Shaping a nanobody against an FeS cluster biogenesis domain

The target is a bacterial protein containing a domain associated with iron-sulfur (FeS) cluster biogenesis, and the binder is a nanobody of 118 residues.

Target sequence: MNTLTDEYITLTAPAQTKIVELIGQVEEDIQGVRVYATPGGCSGVGFGMTFTDQIDETDSVLECEGFKVVIDSGALAHLQGVEIDYVDRGDGTSVFKFNNVTPVKDESACGGCASASTCG

Starting nanobody: QVQLVESGGGLVQAGGSLRLSCAASRSTRPFALMGWYRQAPGKQRELVADINIFGTLEYADSVKGRFTIARDNAKNTAYLQMNSLKPEDTAVYYCNAETIRRRGRELWGQGTQVTVSS

The target's site includes helical residues L22 and Q25, a loop from V26 to I30, and strand residues V33, G48 to F51 and F96, with D53 nearby. Numbering is sequential along each chain and follows no antibody scheme. All structures and binding effects described here are computational predictions, not measurements. Each trial edits the working design, the best nanobody so far, and is compared with it.

Trial 1 makes three edits: N to F at position 52 and F to Y at position 54 in CDR2, and R to D at position 101 in CDR3. N52 hydrogen-bonds to the target's M49 backbone, F54 lies against target L22, V33, M49, T50, F51 and F96, and R101 touches target E28. The variant ranks worse and cannot be placed reliably. A lost hydrogen bond, a hydroxyl in oily surroundings or an acid near E28 could each contribute.

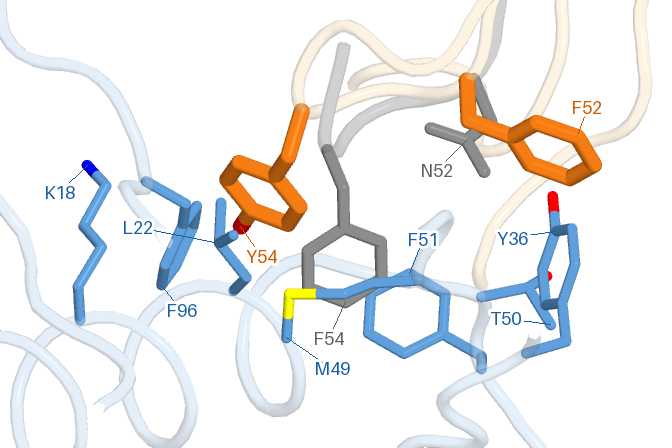
Edits at positions 52 and 54, laid onto the earlier pose near target M49, F51 and F96, with old side chains gray, new ones orange and target residues blue. Throughout, dashed lines are the polar contacts of just the one model drawn; only those that persist from model to model count as bonds in the text.

Trial 2 changes A to H at position 32, a CDR1 site without steady contact, and F to L at position 54, replacing the ring in that hydrophobic patch. The pair is predicted to strengthen binding and is kept. The pose shifts: H32 hydrogen-bonds to target T50 and rests on F51, while L54 retains M49, T50, F51 and F96. The histidine's added reach may help, though the edits are not separated here.

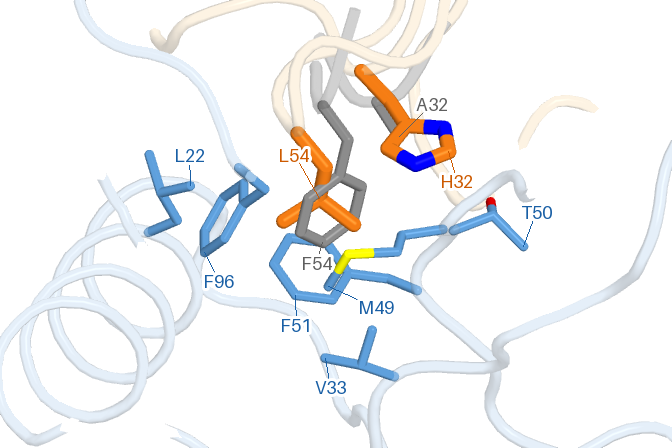
A to H at position 32 and F to L at position 54, with target T50, F51 and F96.

In trial 3, I to Q at position 53 replaces a CDR2 side chain touching target L22 and F51. The predicted loss is large, and no dependable pose emerges. A polar amide probably finds no partners between these nonpolar groups.

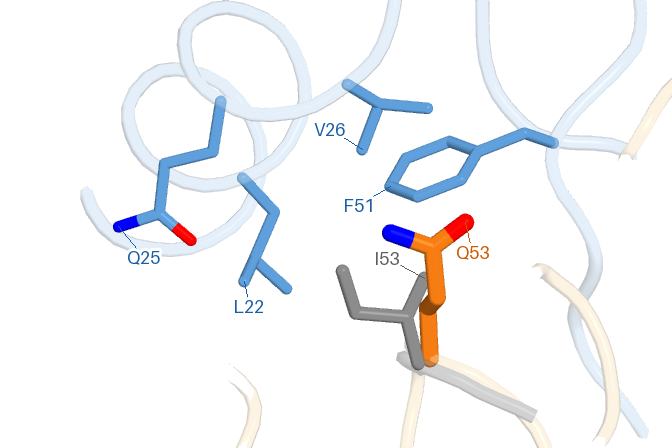
I to Q at position 53, with target L22 and F51.

Trial 4 changes P to L at position 30, where CDR1 rests against target Q25. This is computed to be favorable and is carried forward. L30 keeps the contact and adds a hydrogen bond between its backbone and that of Q25, plausibly because leucine has the backbone NH that proline lacks.

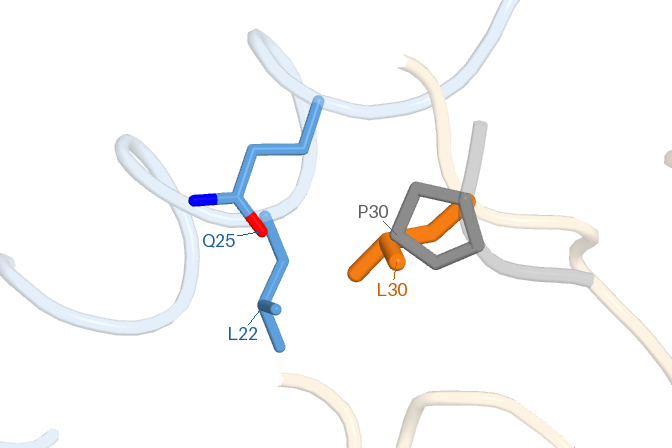
P to L at position 30, with target L22 and Q25.

Trial 5 makes the edit I to V at position 53, again beside target L22 and F51. Valine outperforms isoleucine in silico and joins the working design. It keeps F51 and trades L22 for V26, suggesting that a shorter nonpolar group settles more comfortably here.

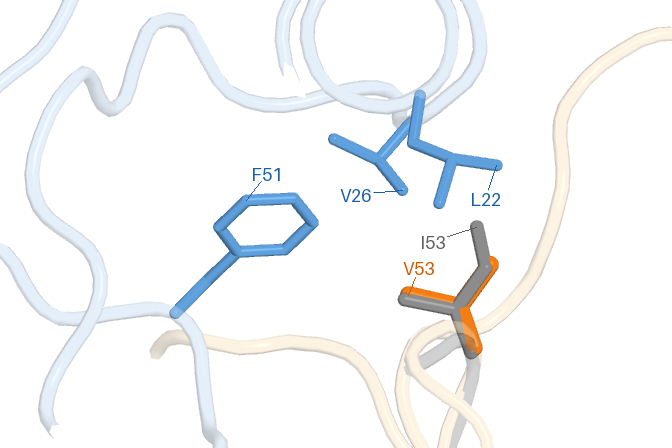
I to V at position 53, with target L22, V26 and F51.

Trial 6 combines L to P at position 30 with V to R at position 53, residues that meet target Q25 and the V26 and F51 pair, respectively. The variant ranks far worse, with its placement uncertain. Earlier designs dock with proline, so the long, charged arginine on a nonpolar surface is the likelier cause.

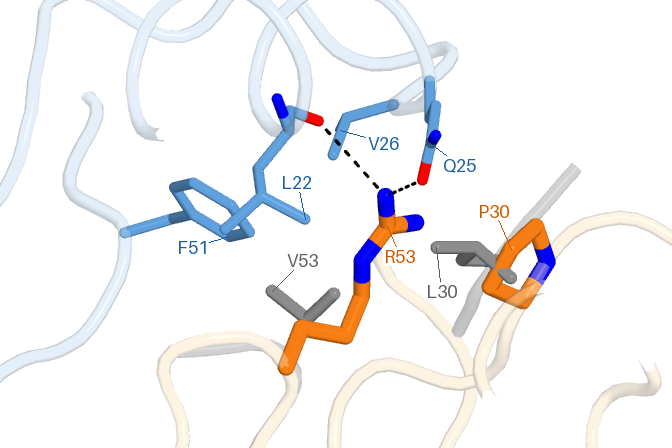
L to P at position 30 and V to R at position 53, with target Q25, V26 and F51.

Trial 7 changes L to M at position 30, where leucine both touches and hydrogen-bonds to target Q25. The edit is predicted to weaken binding. Methionine preserves both interactions, so the contacts do not explain the difference.

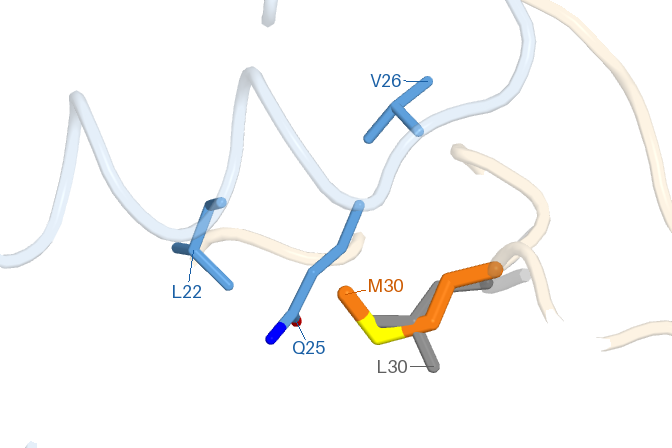
L to M at position 30, with target Q25 and V26.

In trial 8, I to L at position 100 alters a CDR3 residue that touches target E28, I30 and F51 and hydrogen-bonds to E28 through its backbone. Predicted binding is essentially unchanged, and isoleucine stays. L100 touches F51 and T52, while it and neighboring R101 lose packing against E28. The new contact may offset those lost.

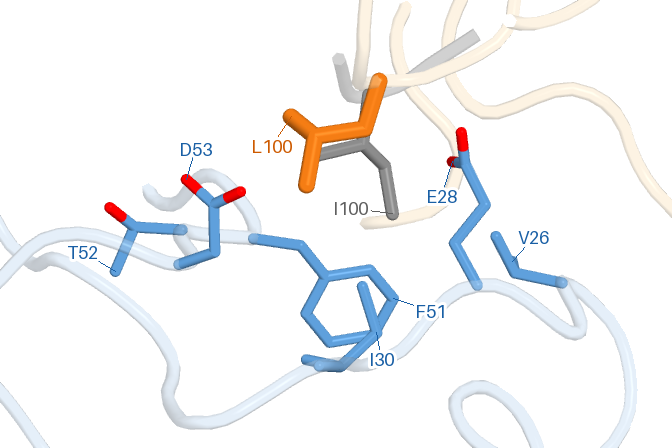
I to L at position 100, with target E28, F51 and T52.

Trial 9 changes L to F at position 54, against target M49, T50, F51 and F96. The two rank about equally, and leucine stays. The ring adds L22 and V33, and binder V53 also reaches L22, without computed benefit. The patch apparently accepts either hydrophobe, which points to H32 as the source of trial 2's gain.

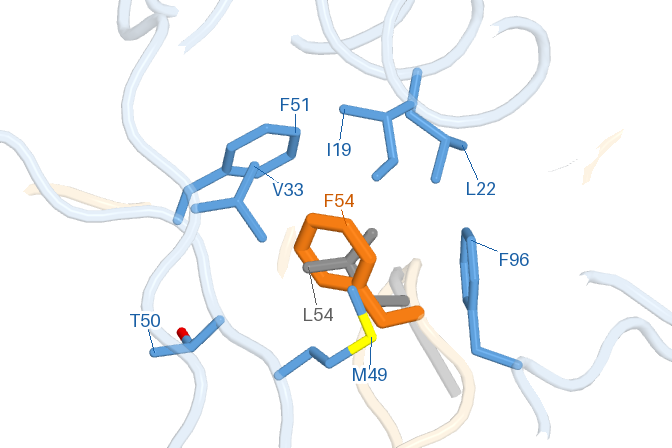
L to F at position 54, with target L22, V33, F51 and F96.

Trial 10 makes the edit I to P at position 100, where isoleucine spans target E28, I30 and F51. The result is a predicted loss. Proline touches only V26, and binder residues 100 and 101 both lose their backbone hydrogen bonds to E28. Its rigid ring probably reshapes CDR3 and, unlike leucine, gives up F51.

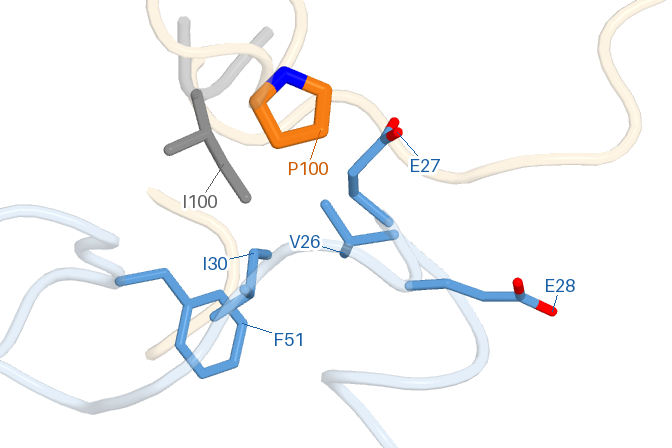
I to P at position 100, with target V26, E28 and F51.

Trial 11 pairs H to E at position 32 with R to Y at position 101. H32 engages target T50 and F51, while R101 touches I30 and forms salt bridges with E28 and D53. The pair underperforms in silico. E32 still hydrogen-bonds to T50, but Y101 touches only E27, and binder I100 loses its bond to E28. Removing a cation from this acidic region is a plausible cost.

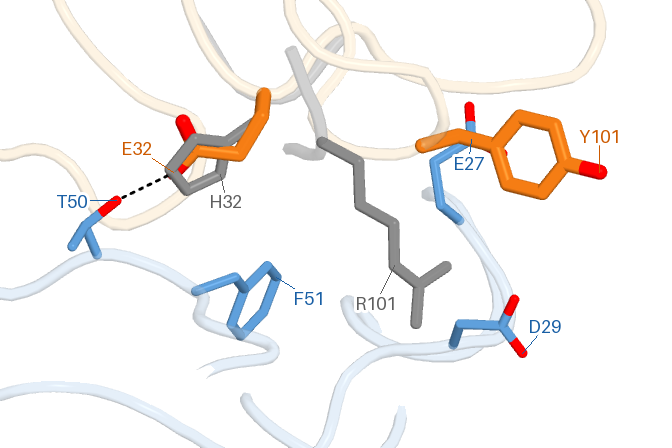
H to E at position 32 and R to Y at position 101, with the old binder laid onto the new pose near target E27, T50 and F51.

Trial 12 changes R to S at position 29, beside target E27, and R to L at position 101, the partner of E28 and D53. Together they are computed to be strongly unfavorable. S29 still touches E27 and L101 still touches E28 and D53, but the salt bridges are gone. Proximity probably cannot replace complementary charge, and two positive charges are lost at once.

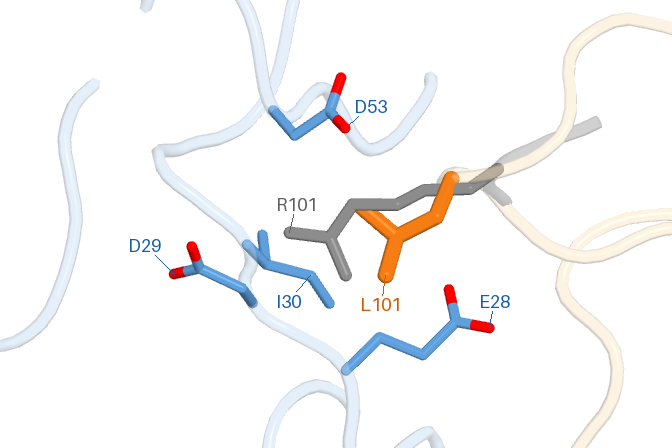
R to L at position 101, with target E28 and D53.

Trial 13 makes the edit L to V at position 30, the residue paired with target Q25. Valine ranks worse. It touches Q25 but loses the backbone hydrogen bond, perhaps because branching close to the main chain alters the loop's geometry.

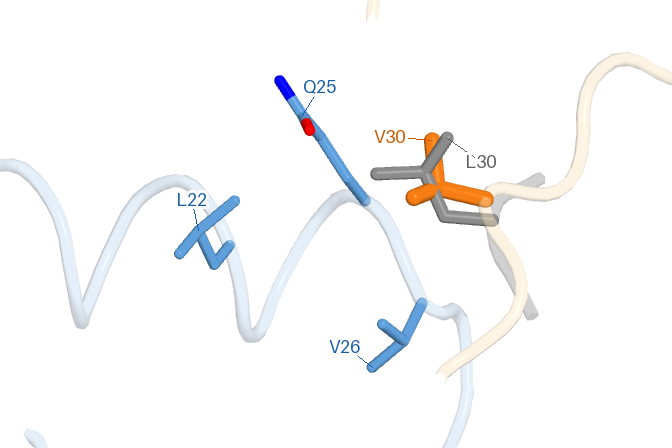
L to V at position 30, with target L22 and Q25.

Trial 14 combines L to I at position 30, H to N at position 32 and I to L at position 100. The old residues meet target Q25, T50 and F51, and E28, I30 and F51, respectively. The set is predicted to weaken binding. The new isoleucine keeps its bond to Q25, but N32 only grazes the target and L100 loses E28. Since L100 alone is neutral, suspicion falls on the CDR1 edits.

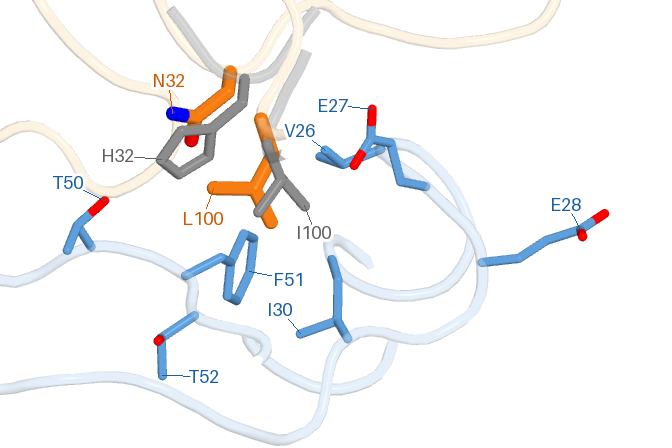
H to N at position 32 and I to L at position 100, with target E28, T50 and F51.

Trial 15 changes L to N at position 33, L to T at position 57 and E to R at position 98, none of which steadily touches the target. The trio brings a predicted gain and is adopted. The new residues make no steady contact either, and binder H32 loses its hydrogen bond to T50, so contacts offer no explanation. Loop support or a more positive charge facing an acidic target may contribute.

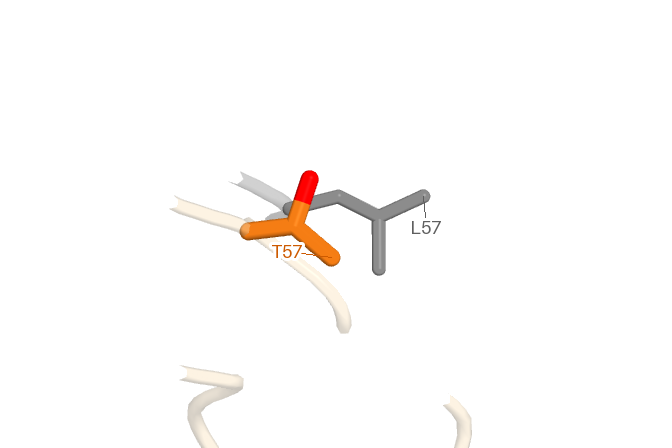
L to T at position 57, with no target residue close enough to be drawn.

Trial 16 makes the edits R to P at position 29, F to L at position 31 and L to I at position 54. R29 hydrogen-bonds to the target's V26 backbone and touches E27, F31 brushes E27, and L54 occupies the hydrophobic patch. The variant underperforms in silico. I54 keeps leucine's contacts, but P29 loses the hydrogen bond, L31 has no steady partner, and CDR3 loses target I30. A disturbed CDR1 is one possible cause.

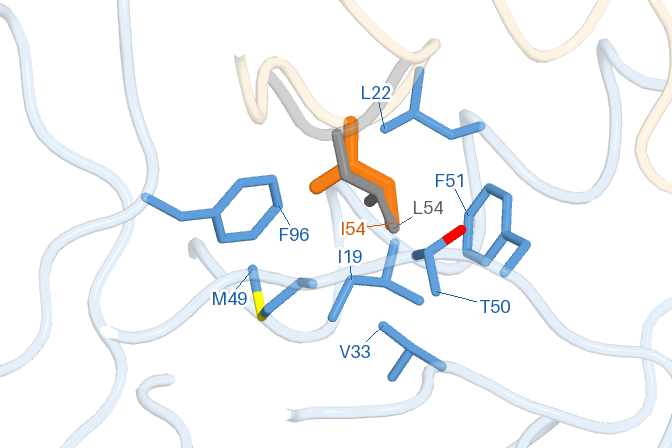
L to I at position 54, with target M49, F51 and F96.

Trial 17 changes L to D at position 54, R to N at position 101 and R to L at position 105. L54 lies among target M49, F51 and F96, R101 forms a salt bridge with D53, and R105 skims E27. The variant ranks far worse and has no trustworthy pose. Burying a carboxylate is probably costly, as is removing two cations near target acids.

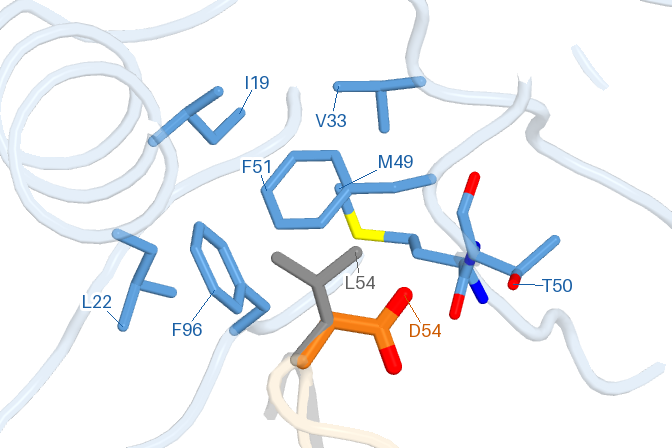
L to D at position 54, laid onto the earlier pose near target M49, F51 and F96.

Trial 18 combines L to F at position 30, T to F at position 56 and I to R at position 100. L30 bonds to the backbones of target Q25 and E27, T56 touches G48 and bonds to the M49 backbone, and I100 meets E28, I30 and F51. The set is computed to be unfavorable. F56 gains packing on M49, F96 and F98, and R100 forms a salt bridge with D53, but the bonds from position 30 to E27 and from position 56 to M49 disappear. Those losses may outweigh the additions.

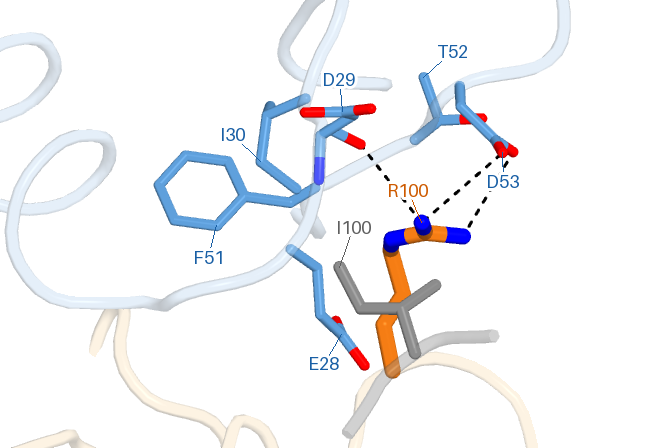
I to R at position 100, with target E28, F51 and D53.

Trial 19 makes the edit L to F at position 30 alone, where leucine bonds to target Q25 and E27. It gives a predicted loss. The ring reaches L22 and the Q25 bond survives, but the E27 bond does not, suggesting that extra bulk displaces the loop. This may account for part of trial 18's result.

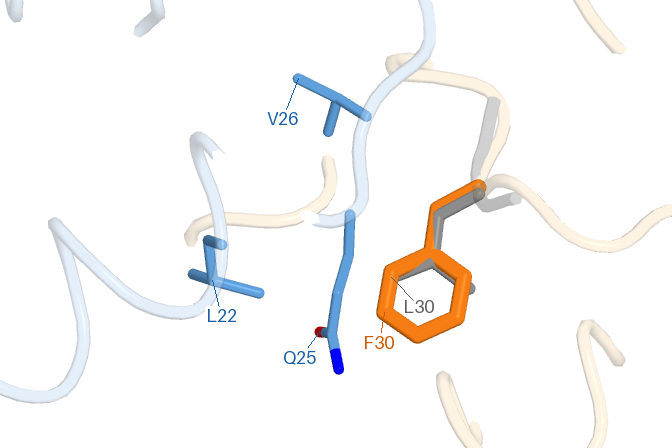
L to F at position 30, with target L22 and Q25.

The best design is that of trial 15, which has a confidently modelled interface and ranks far better than the start. It carries L30, H32, N33, V53, L54, T57 and R98.

Final nanobody: QVQLVESGGGLVQAGGSLRLSCAASRSTRLFHNMGWYRQAPGKQRELVADINVLGTTEYADSVKGRFTIARDNAKNTAYLQMNSLKPEDTAVYYCNARTIRRRGRELWGQGTQVTVSS

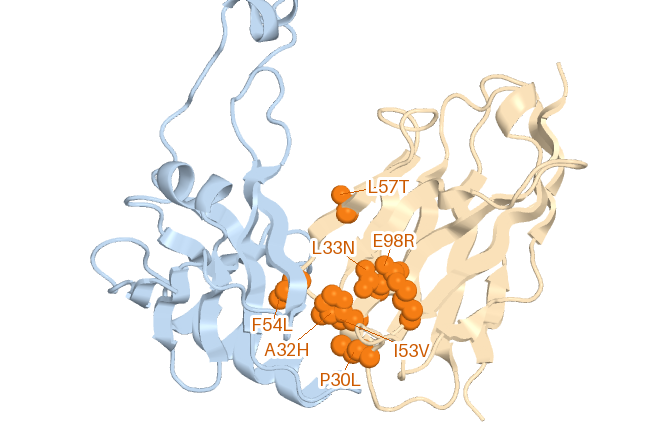
The final complex, with the target pale blue, the binder pale orange and the side chains that differ from the start as orange spheres.

The predictions favor a nonpolar center on target F51: a small valine at binder position 53, leucine or phenylalanine at 54, and isoleucine or leucine at 100. Around it they favor hydrogen bonding, with N52 and T56 holding the target's M49 backbone, H32 the F51 backbone, and leucine at 30 the backbones of Q25 and E27. Toward the acidic E27, E28 and D53, they favor keeping binder R29 and R101, although these are only replaced alongside other edits. They disfavor polar or charged groups at 53 and 54, proline at 30 or 100, and added bulk that costs a backbone hydrogen bond.